User: The target is a DUF2913 family protein from Enterobacterales.

Target sequence: MTLTEKSGHLAWCALVALALARQDGGALSPAQENLFLTRWLATALKQRRFSREVTPDIEWLLKQGRQMGVSAKLASKLNYLWRSCTGELSEQNDLFRLTYALETAKDMHWQYRLLNDREWSGRNAVALSAGVNGIYLSRASLDAAFNDNGRQINPLMARLTGSIAGMMKVFERCAGRLSLQGMSPCPTSLC

Starting minibinder sequence: SGNSPEAKKLLQELKDELSEIYSAFMRFVSAFMIVNGKDEEKAMNEVIRMIREFKKEMYAYIEELKEEYVGAGLLDDDNMDELFDFFDGLF

Predicted structure:
């Protein structure tokens, strides 16, 4: 990740934490939000949760929140940092969205494979990867899924593996209309 | 024992693993929000739902680690409570 991407990731994580706090605690006053974010940022710095390269961003945000309180507008600053690294992905076609999700998965060390018809129907390749986070696409399905403008016109057949169900749901959403088949590493009757 | 240098190192390694999984998941949900964020409020509500599911899966994983590491005598219950609190505190 570049420095801009690392700063955006920091900002995203903070915004998610705030969103959870709003839902769990009901409505938060601006003062409560400022306190929450400054505490979250201080803990993130102390625990070294993020790249050393974004330490100046964390320290700057902390200083702003502690000195200016509500006037710091920390949530707005965090939203700006996050948005500045993400570009206009939402304006891209369906094929680009799939490509972005696949490249994100590869950057996170997920296995990625494009399977021919024998590999798609066979069990060995998928079974060998069942203990590892991975995404597997049918080549035939991929070839048929998108028109010349990159709009999805047929379902895309994909298989996800790994122990993290939440990531599977996120990938399904990012890839649009994927038809997902969860893979079990063992027979249901023998597990 | 749970205060030994070996136990402290192992606990830190588990924290590092959980941090990596957390960061990976958070990058995925950020991509989701960007791709599906034309209605930002609806997209954020869906992200929060996915995060709660992720937390449930990870609490189960931490419980499995507790059974393994406490059962083997490598860590104690206080170490595992610390690991749980560390993960919960990421949010």
């Amino acid at each position: 990740m570049t420095l801009t991407e690392k700063s955006g990731h920091l900002a995203w994580c903070a915004l998610v934490a705030l969103a959870l706090a709003r839902q769990d605690g009901g409505a938060l006053s601006p003062a409560q939000e400022n306190l929450f974010l400054t505490r979250w940022l201080a803990t993130a710095l102390k625990q070294r949760r993020f790249s050393r390269e974004v330490t100046p961003d964390i320290e700057w945000l902390l200083k702003q929140g502690r000195q200016m309180g509500v006037s710091a507008k920390l949530a707005s600053k965090l939203n700006y940092l996050w948005r500045s690294c993400t570009g206009e992905l939402s304006e891209q076609n369906d094929l680009f969205r799939l490509t972005y999700a696949l490249e994100t998965a590869k950057d996170m060390h997920w296995q990625y494979r494009l399977l021919n018809d024998r590999e798609w129907s066979g069990r060995n390749a998928v079974a060998l990867s069942a203990g590892v986070n991975g995404i597997y696409l049918s080549r035939a399905s991929l070839d048929a899924a998108f028109n010349d403008n990159g709009r999805q016109i047929n379902p895309l057949m994909a298989r996800l593996t790994g122990s993290i169900a939440g990531m599977m749901k996120v990938f399904e959403r990012c890839a649009g209309r994927l038809s997902l088949q969860g893979m079990s590493p063992c027979p249901t009757s023998l597990c | 024992s749970g205060n030994s240098p070996e136990a402290k190192k192992l606990l830190q390694e588990l924290k590092d693993e959980l941090s990596e999984i957390y960061s990976a998941f958070m990058r995925f949900v950020s991509a989701f929000m960007i791709v599906n964020g034309k209605d930002e409020e609806k997209a954020m509500n869906e992200v929060i739902r996915m995060i709660r599911e992720f937390k449930k899966e990870m609490y189960a994983y931490i419980e499995e680690l507790k059974e393994e590491y406490v059962g083997a005598g490598l860590l104690d219950d206080d170490n595992m409570d610390e690991l749980f609190d560390f993960f919960d505190g990421l949010f």

All structures and binding effects here are computed predictions, untested by experiment.

In the first round, what does I51T do to the strength of the complex?

Advisor: It is predicted to strengthen it greatly. On the binder's second helix, I51 lies against the target's V16 and L20, while the smaller, more polar threonine touches only V16. The binder shifts, and its R27 loses contact with the target's H9. These losses don't explain the gain, though a smaller side chain may let the helix settle better. I51T enters the parent sequence, the design on which the next mutation is made.

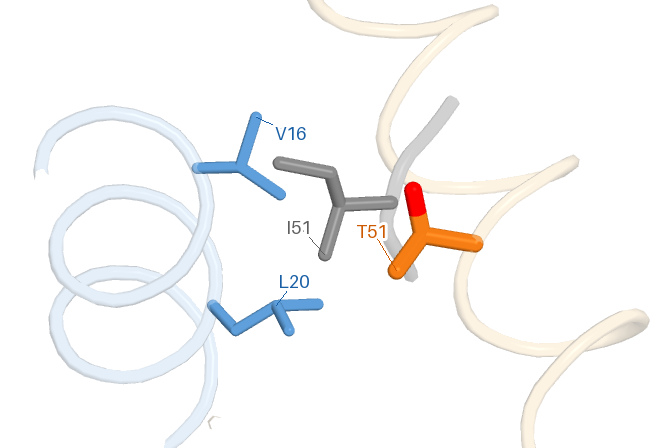
I51T beside target V16 and L20, with the old side chain gray, the new one orange and target residues blue. Throughout, dashed lines are the polar contacts of just the one model drawn; some don't hold up in repeat predictions, and the text doesn't count them.

User: If R27Y+M50V were the only difference from the parent sequence, would binding remain the same?

Advisor: No, predicted binding decreases, so the pair is dropped. On the first helix, R27 grazes the target's M1 and H9, whereas tyrosine rests against both, plus T104 and M108. On the second, M50 has no stable contact, and valine just reaches target C174. In the shifted pose, binder V35 meets target L98, but binder S30 loses its hydrogen bond to target W82. Neither mutation can be blamed alone.

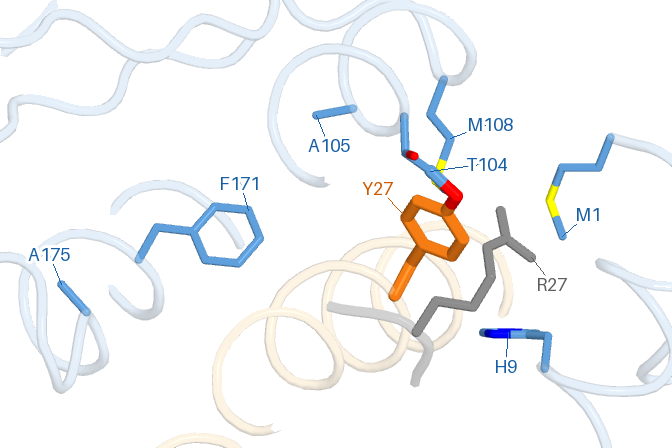
R27Y with target residues including M1, H9, T104 and M108.

User: Does R27M compromise recognition of the target?

Advisor: No, modeled recognition is essentially unaffected. Methionine removes the positive charge and lies against the target's M1, T104 and M108, but this closer packing brings no clear benefit. The parent sequence keeps R27.

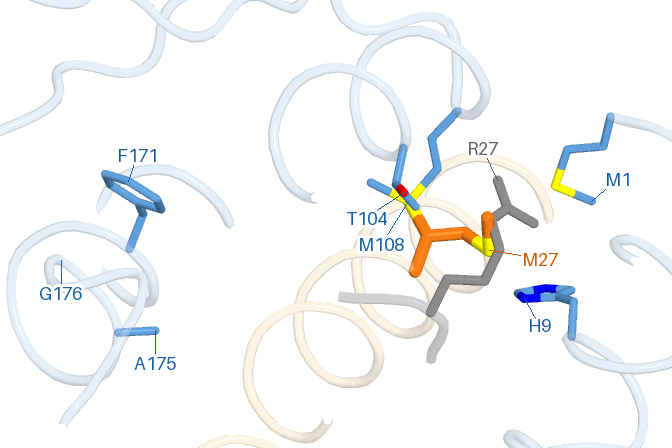
R27M with target residues including M1, H9, T104 and M108.

User: What is the expected binding outcome of V35T?

Advisor: Probably unchanged binding. In the parent sequence, V35 on the first helix has no consistent partner. Threonine, similar in shape but bearing a hydroxyl, contacts the target's R97 to no evident advantage, so V35 stays.

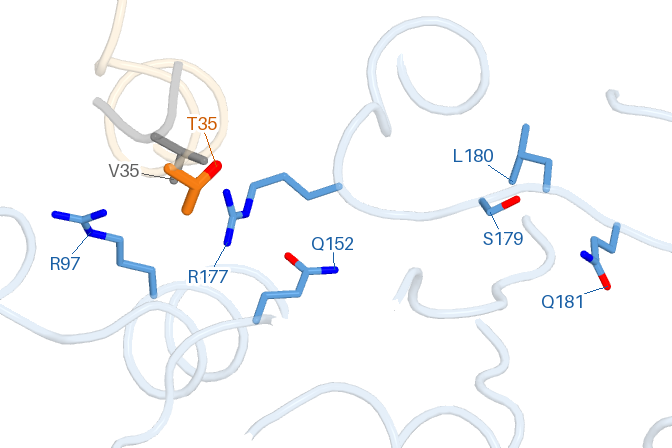
V35T with target residues including R97 and Q152.

User: Good or bad for binding: R52L?

Advisor: Neither, by the predictions. R52 on the second helix touches the target's L20, hydrogen-bonds to Q23 and forms a salt bridge with D24. Leucine keeps only the L20 contact. As the pose adjusts, binder I34 and T51 meet target W82 and L20, respectively, and binder V35 gains a backbone hydrogen bond with target R97, which may compensate. The mutation is not kept.

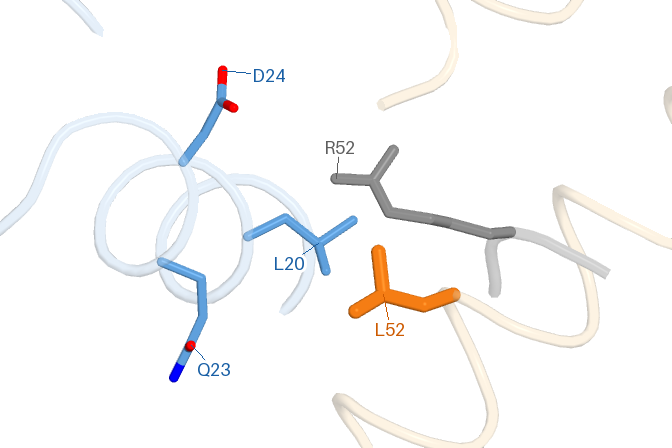
R52L with target L20, Q23 and D24.

User: Does F54I improve complementarity at the interface?

Advisor: No, computed binding worsens. F54 on the second helix sits against the target's I164 and M168, while isoleucine only brushes I164. The binder moves, its L90 losing a backbone hydrogen bond to target W40 and its F91 leaving target L20. The ring may help support the pose, and F54 stays.

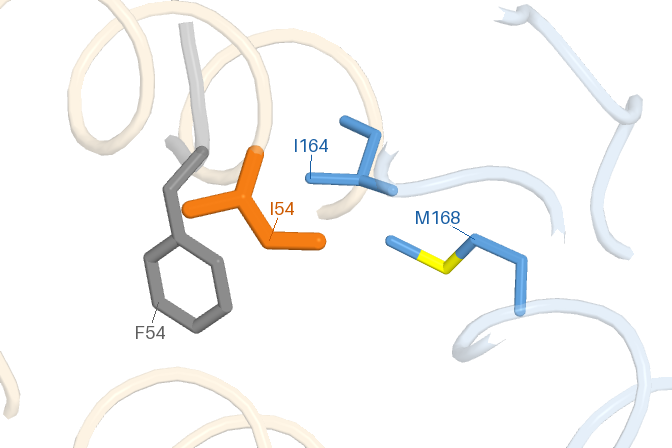
F54I with target I164 and M168.

User: What does I48K do to the strength of the complex?

Advisor: It weakens it in the model. I48 on the second helix contacts the target's A19 and Q23, and lysine instead lies against A19 and L20. Placing a charge by these nonpolar side chains is probably costly. The parent sequence is unchanged.

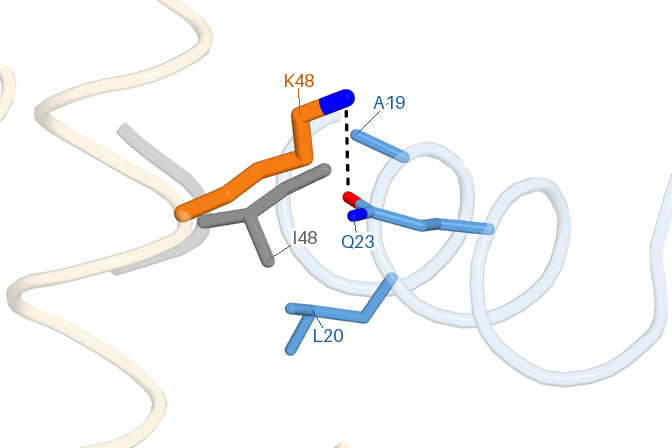
I48K with target A19, L20 and Q23.

User: If F54Y were the only change, would binding remain the same?

Advisor: Yes, it is expected to stay about the same. Tyrosine gives up the target's I164 and M168 and finds no lasting replacement. Since isoleucine does harm here, an aromatic ring may matter more than those particular contacts, perhaps for the binder's own packing. F54 is retained.

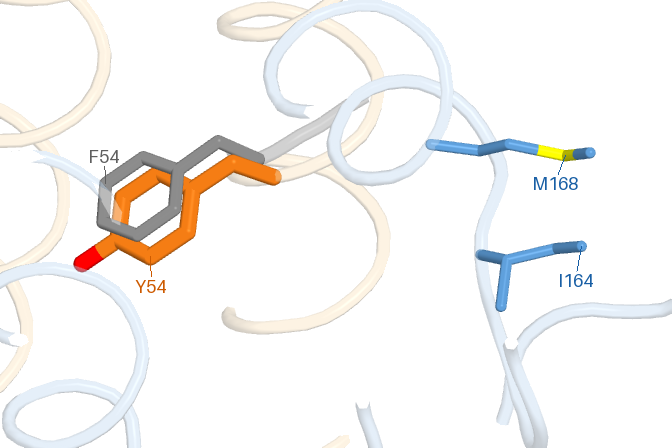
F54Y with target I164 and M168.

User: Does M33Q compromise recognition?

Advisor: No, predicted recognition holds. Like methionine, glutamine at this first-helix position lies along the target's W12 and W82, and binder R27 regains its packing with target H9. A long, flexible side chain seems sufficient, even with a polar tip. M33 stays.

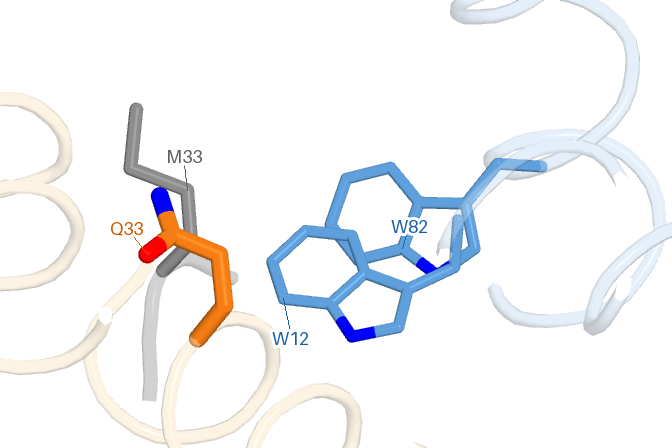
M33Q with target W12 and W82.

User: What binding outcome is expected from F25V?

Advisor: Probably little change. F25 on the first helix contacts the target's I164 and M168, while the smaller valine meets M167. Binder M26 loses its packing against target W12, but binder A24, R27 and I34 pick up target M108, H9 and W82, respectively. These changes may cancel out, and the mutation is left behind.

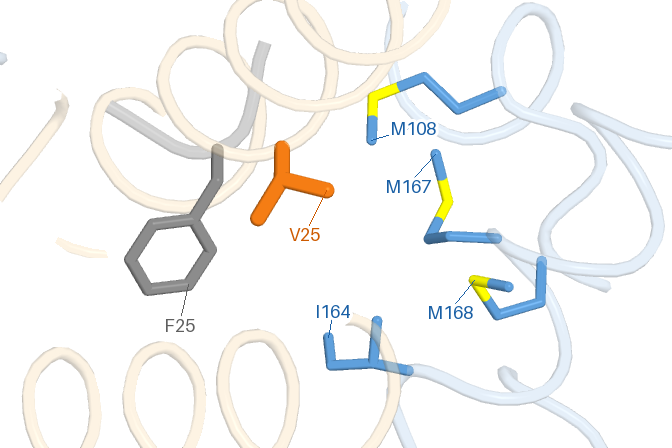
F25V with target M108, I164, M167 and M168.

User: Good or bad for binding in this round: S19I?

Advisor: Good, according to the prediction. S19 on the first helix makes no persistent contact, whereas isoleucine reaches R49 in a target loop, plausibly using the nonpolar stretch of that arginine. With the shift in pose, binder Y22 also meets R49, and binder F86 gains a backbone hydrogen bond with target Q47. S19I joins I51T in the parent sequence.

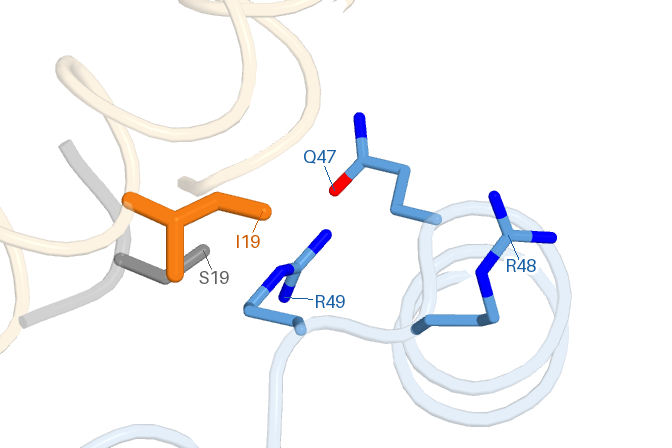
S19I with target Q47, R48 and R49.

User: Does E20R improve complementarity with the target?

Advisor: No, modeled binding is about the same. Neither side chain at this first-helix position engages the target consistently, which probably explains why reversing the charge matters so little. E20 stays.

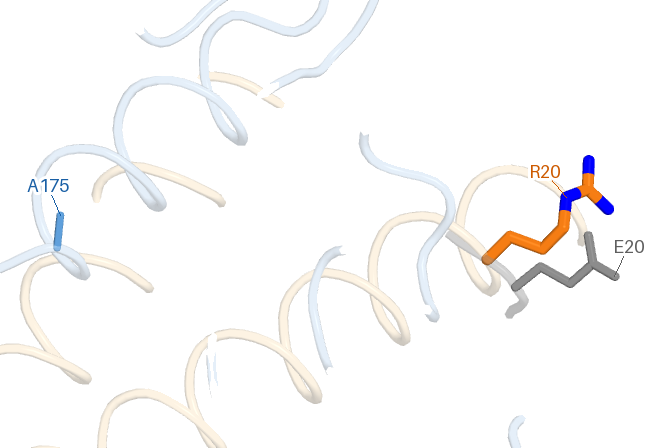
E20R with target A175.

User: What does E17R+L90V do to the strength of the complex?

Advisor: Nothing notable is predicted. Binder position 17 has no regular partner either way. On the third helix, valine preserves L90's contact with target R49 and backbone hydrogen bond to target W40, and adds a backbone bond to R49. Elsewhere, binder I34 gains a backbone hydrogen bond with target R97, binder E53 a salt bridge with target R173, and binder E57 a contact with target G166. Why these bring no gain is unclear, and the pair is not adopted.

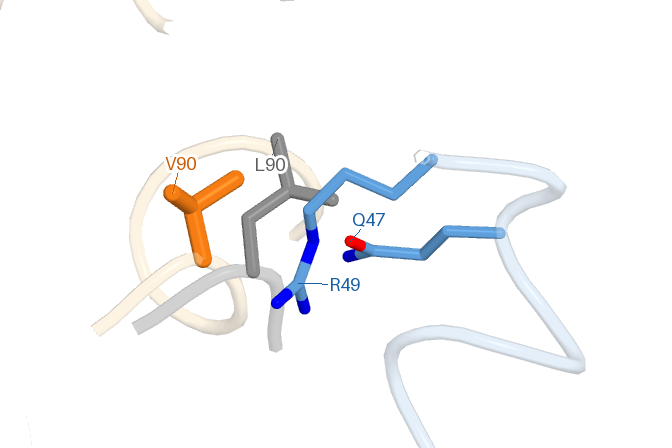
L90V with target Q47 and R49.

User: If R27D were the only difference from the parent sequence, would binding remain the same?

Advisor: No, it is predicted to decrease. R27 now contacts the target's M1 and H9 and forms a salt bridge with D107, while aspartate only hydrogen-bonds to H9. Binder S23 also bonds to H9, but binder Y22 leaves target R49 and binder F86 loses its backbone bond to target Q47. Since neutral methionine is tolerated in an earlier round, the likely problem is a short, negative side chain near D107, more than the missing positive charge. R27 stays.

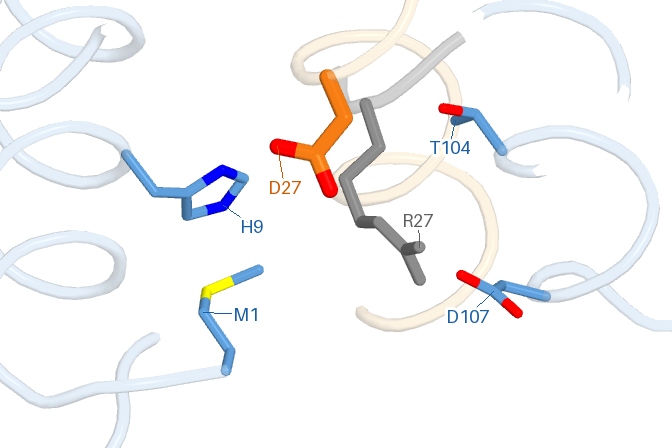
R27D with target M1, H9, T104 and D107.

User: Does Y61V compromise recognition of the target?

Advisor: No, computed recognition is much the same. Y61 on the second helix touches the target's M168 and hydrogen-bonds to the backbone of L178. Valine contacts target M167 instead, so the ring and its hydroxyl appear dispensable. The parent sequence still keeps Y61.

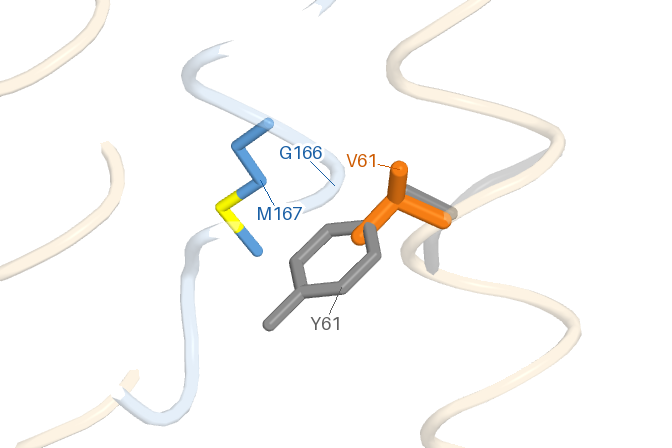
Y61V with target G166 and M167, the old binder overlaid on the new pose.

User: What is the expected binding outcome of I48L+L90F?

Advisor: Probably improved binding. Leucine keeps I48's contacts with the target's A19 and Q23 and adds L20, extending nonpolar packing without lysine's charge. Phenylalanine keeps L90's interactions with target W40 and R49, reaches Q47 and adds a backbone hydrogen bond to R49. Binder M44 also meets target V16. Both mutations are carried forward, though their contributions cannot be separated.

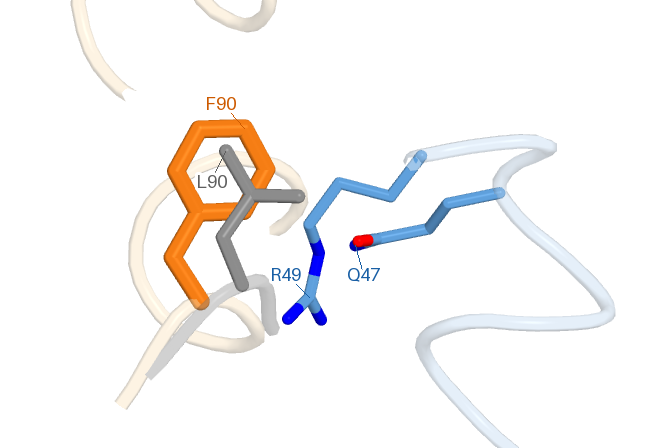
L90F with target Q47 and R49.

User: Which design is best overall?

Advisor: The one carrying S19I+I48L+I51T+L90F. It is predicted to bind far better than the start, with a confidently modeled interface.

Final sequence: SGNSPEAKKLLQELKDELIEIYSAFMRFVSAFMIVNGKDEEKAMNEVLRMTREFKKEMYAYIEELKEEYVGAGLLDDDNMDELFDFFDGFF

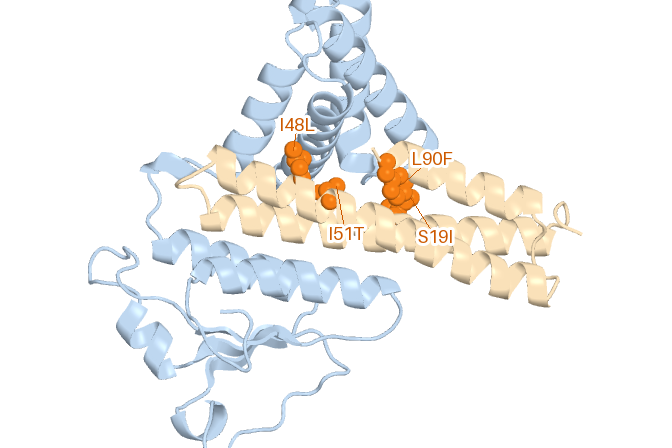
The final complex, with the target pale blue, the binder pale orange and side chains that differ from the start as orange spheres.

User: What does this target want from a binder?

Advisor: The predictions favor a largely nonpolar core, with binder M26, V29, M33, M44 and V47 around the target's W12, and binder L48 and T51 along its V16, A19 and L20. Salt bridges to the target's D24, R83, D94, D107 and R173 accompany it, although the one to D24 appears replaceable.

On the binder, they favor threonine over the bulkier isoleucine at 51, a hydrophobic side chain at 19 to reach the target's R49, and leucine at 48 together with phenylalanine at 90. Position 54 seems to need an aromatic ring, and 27 suits a long, flexible side chain such as arginine or methionine. They argue against lysine at 48, aspartate at 27, isoleucine at 54 and the R27Y+M50V pair.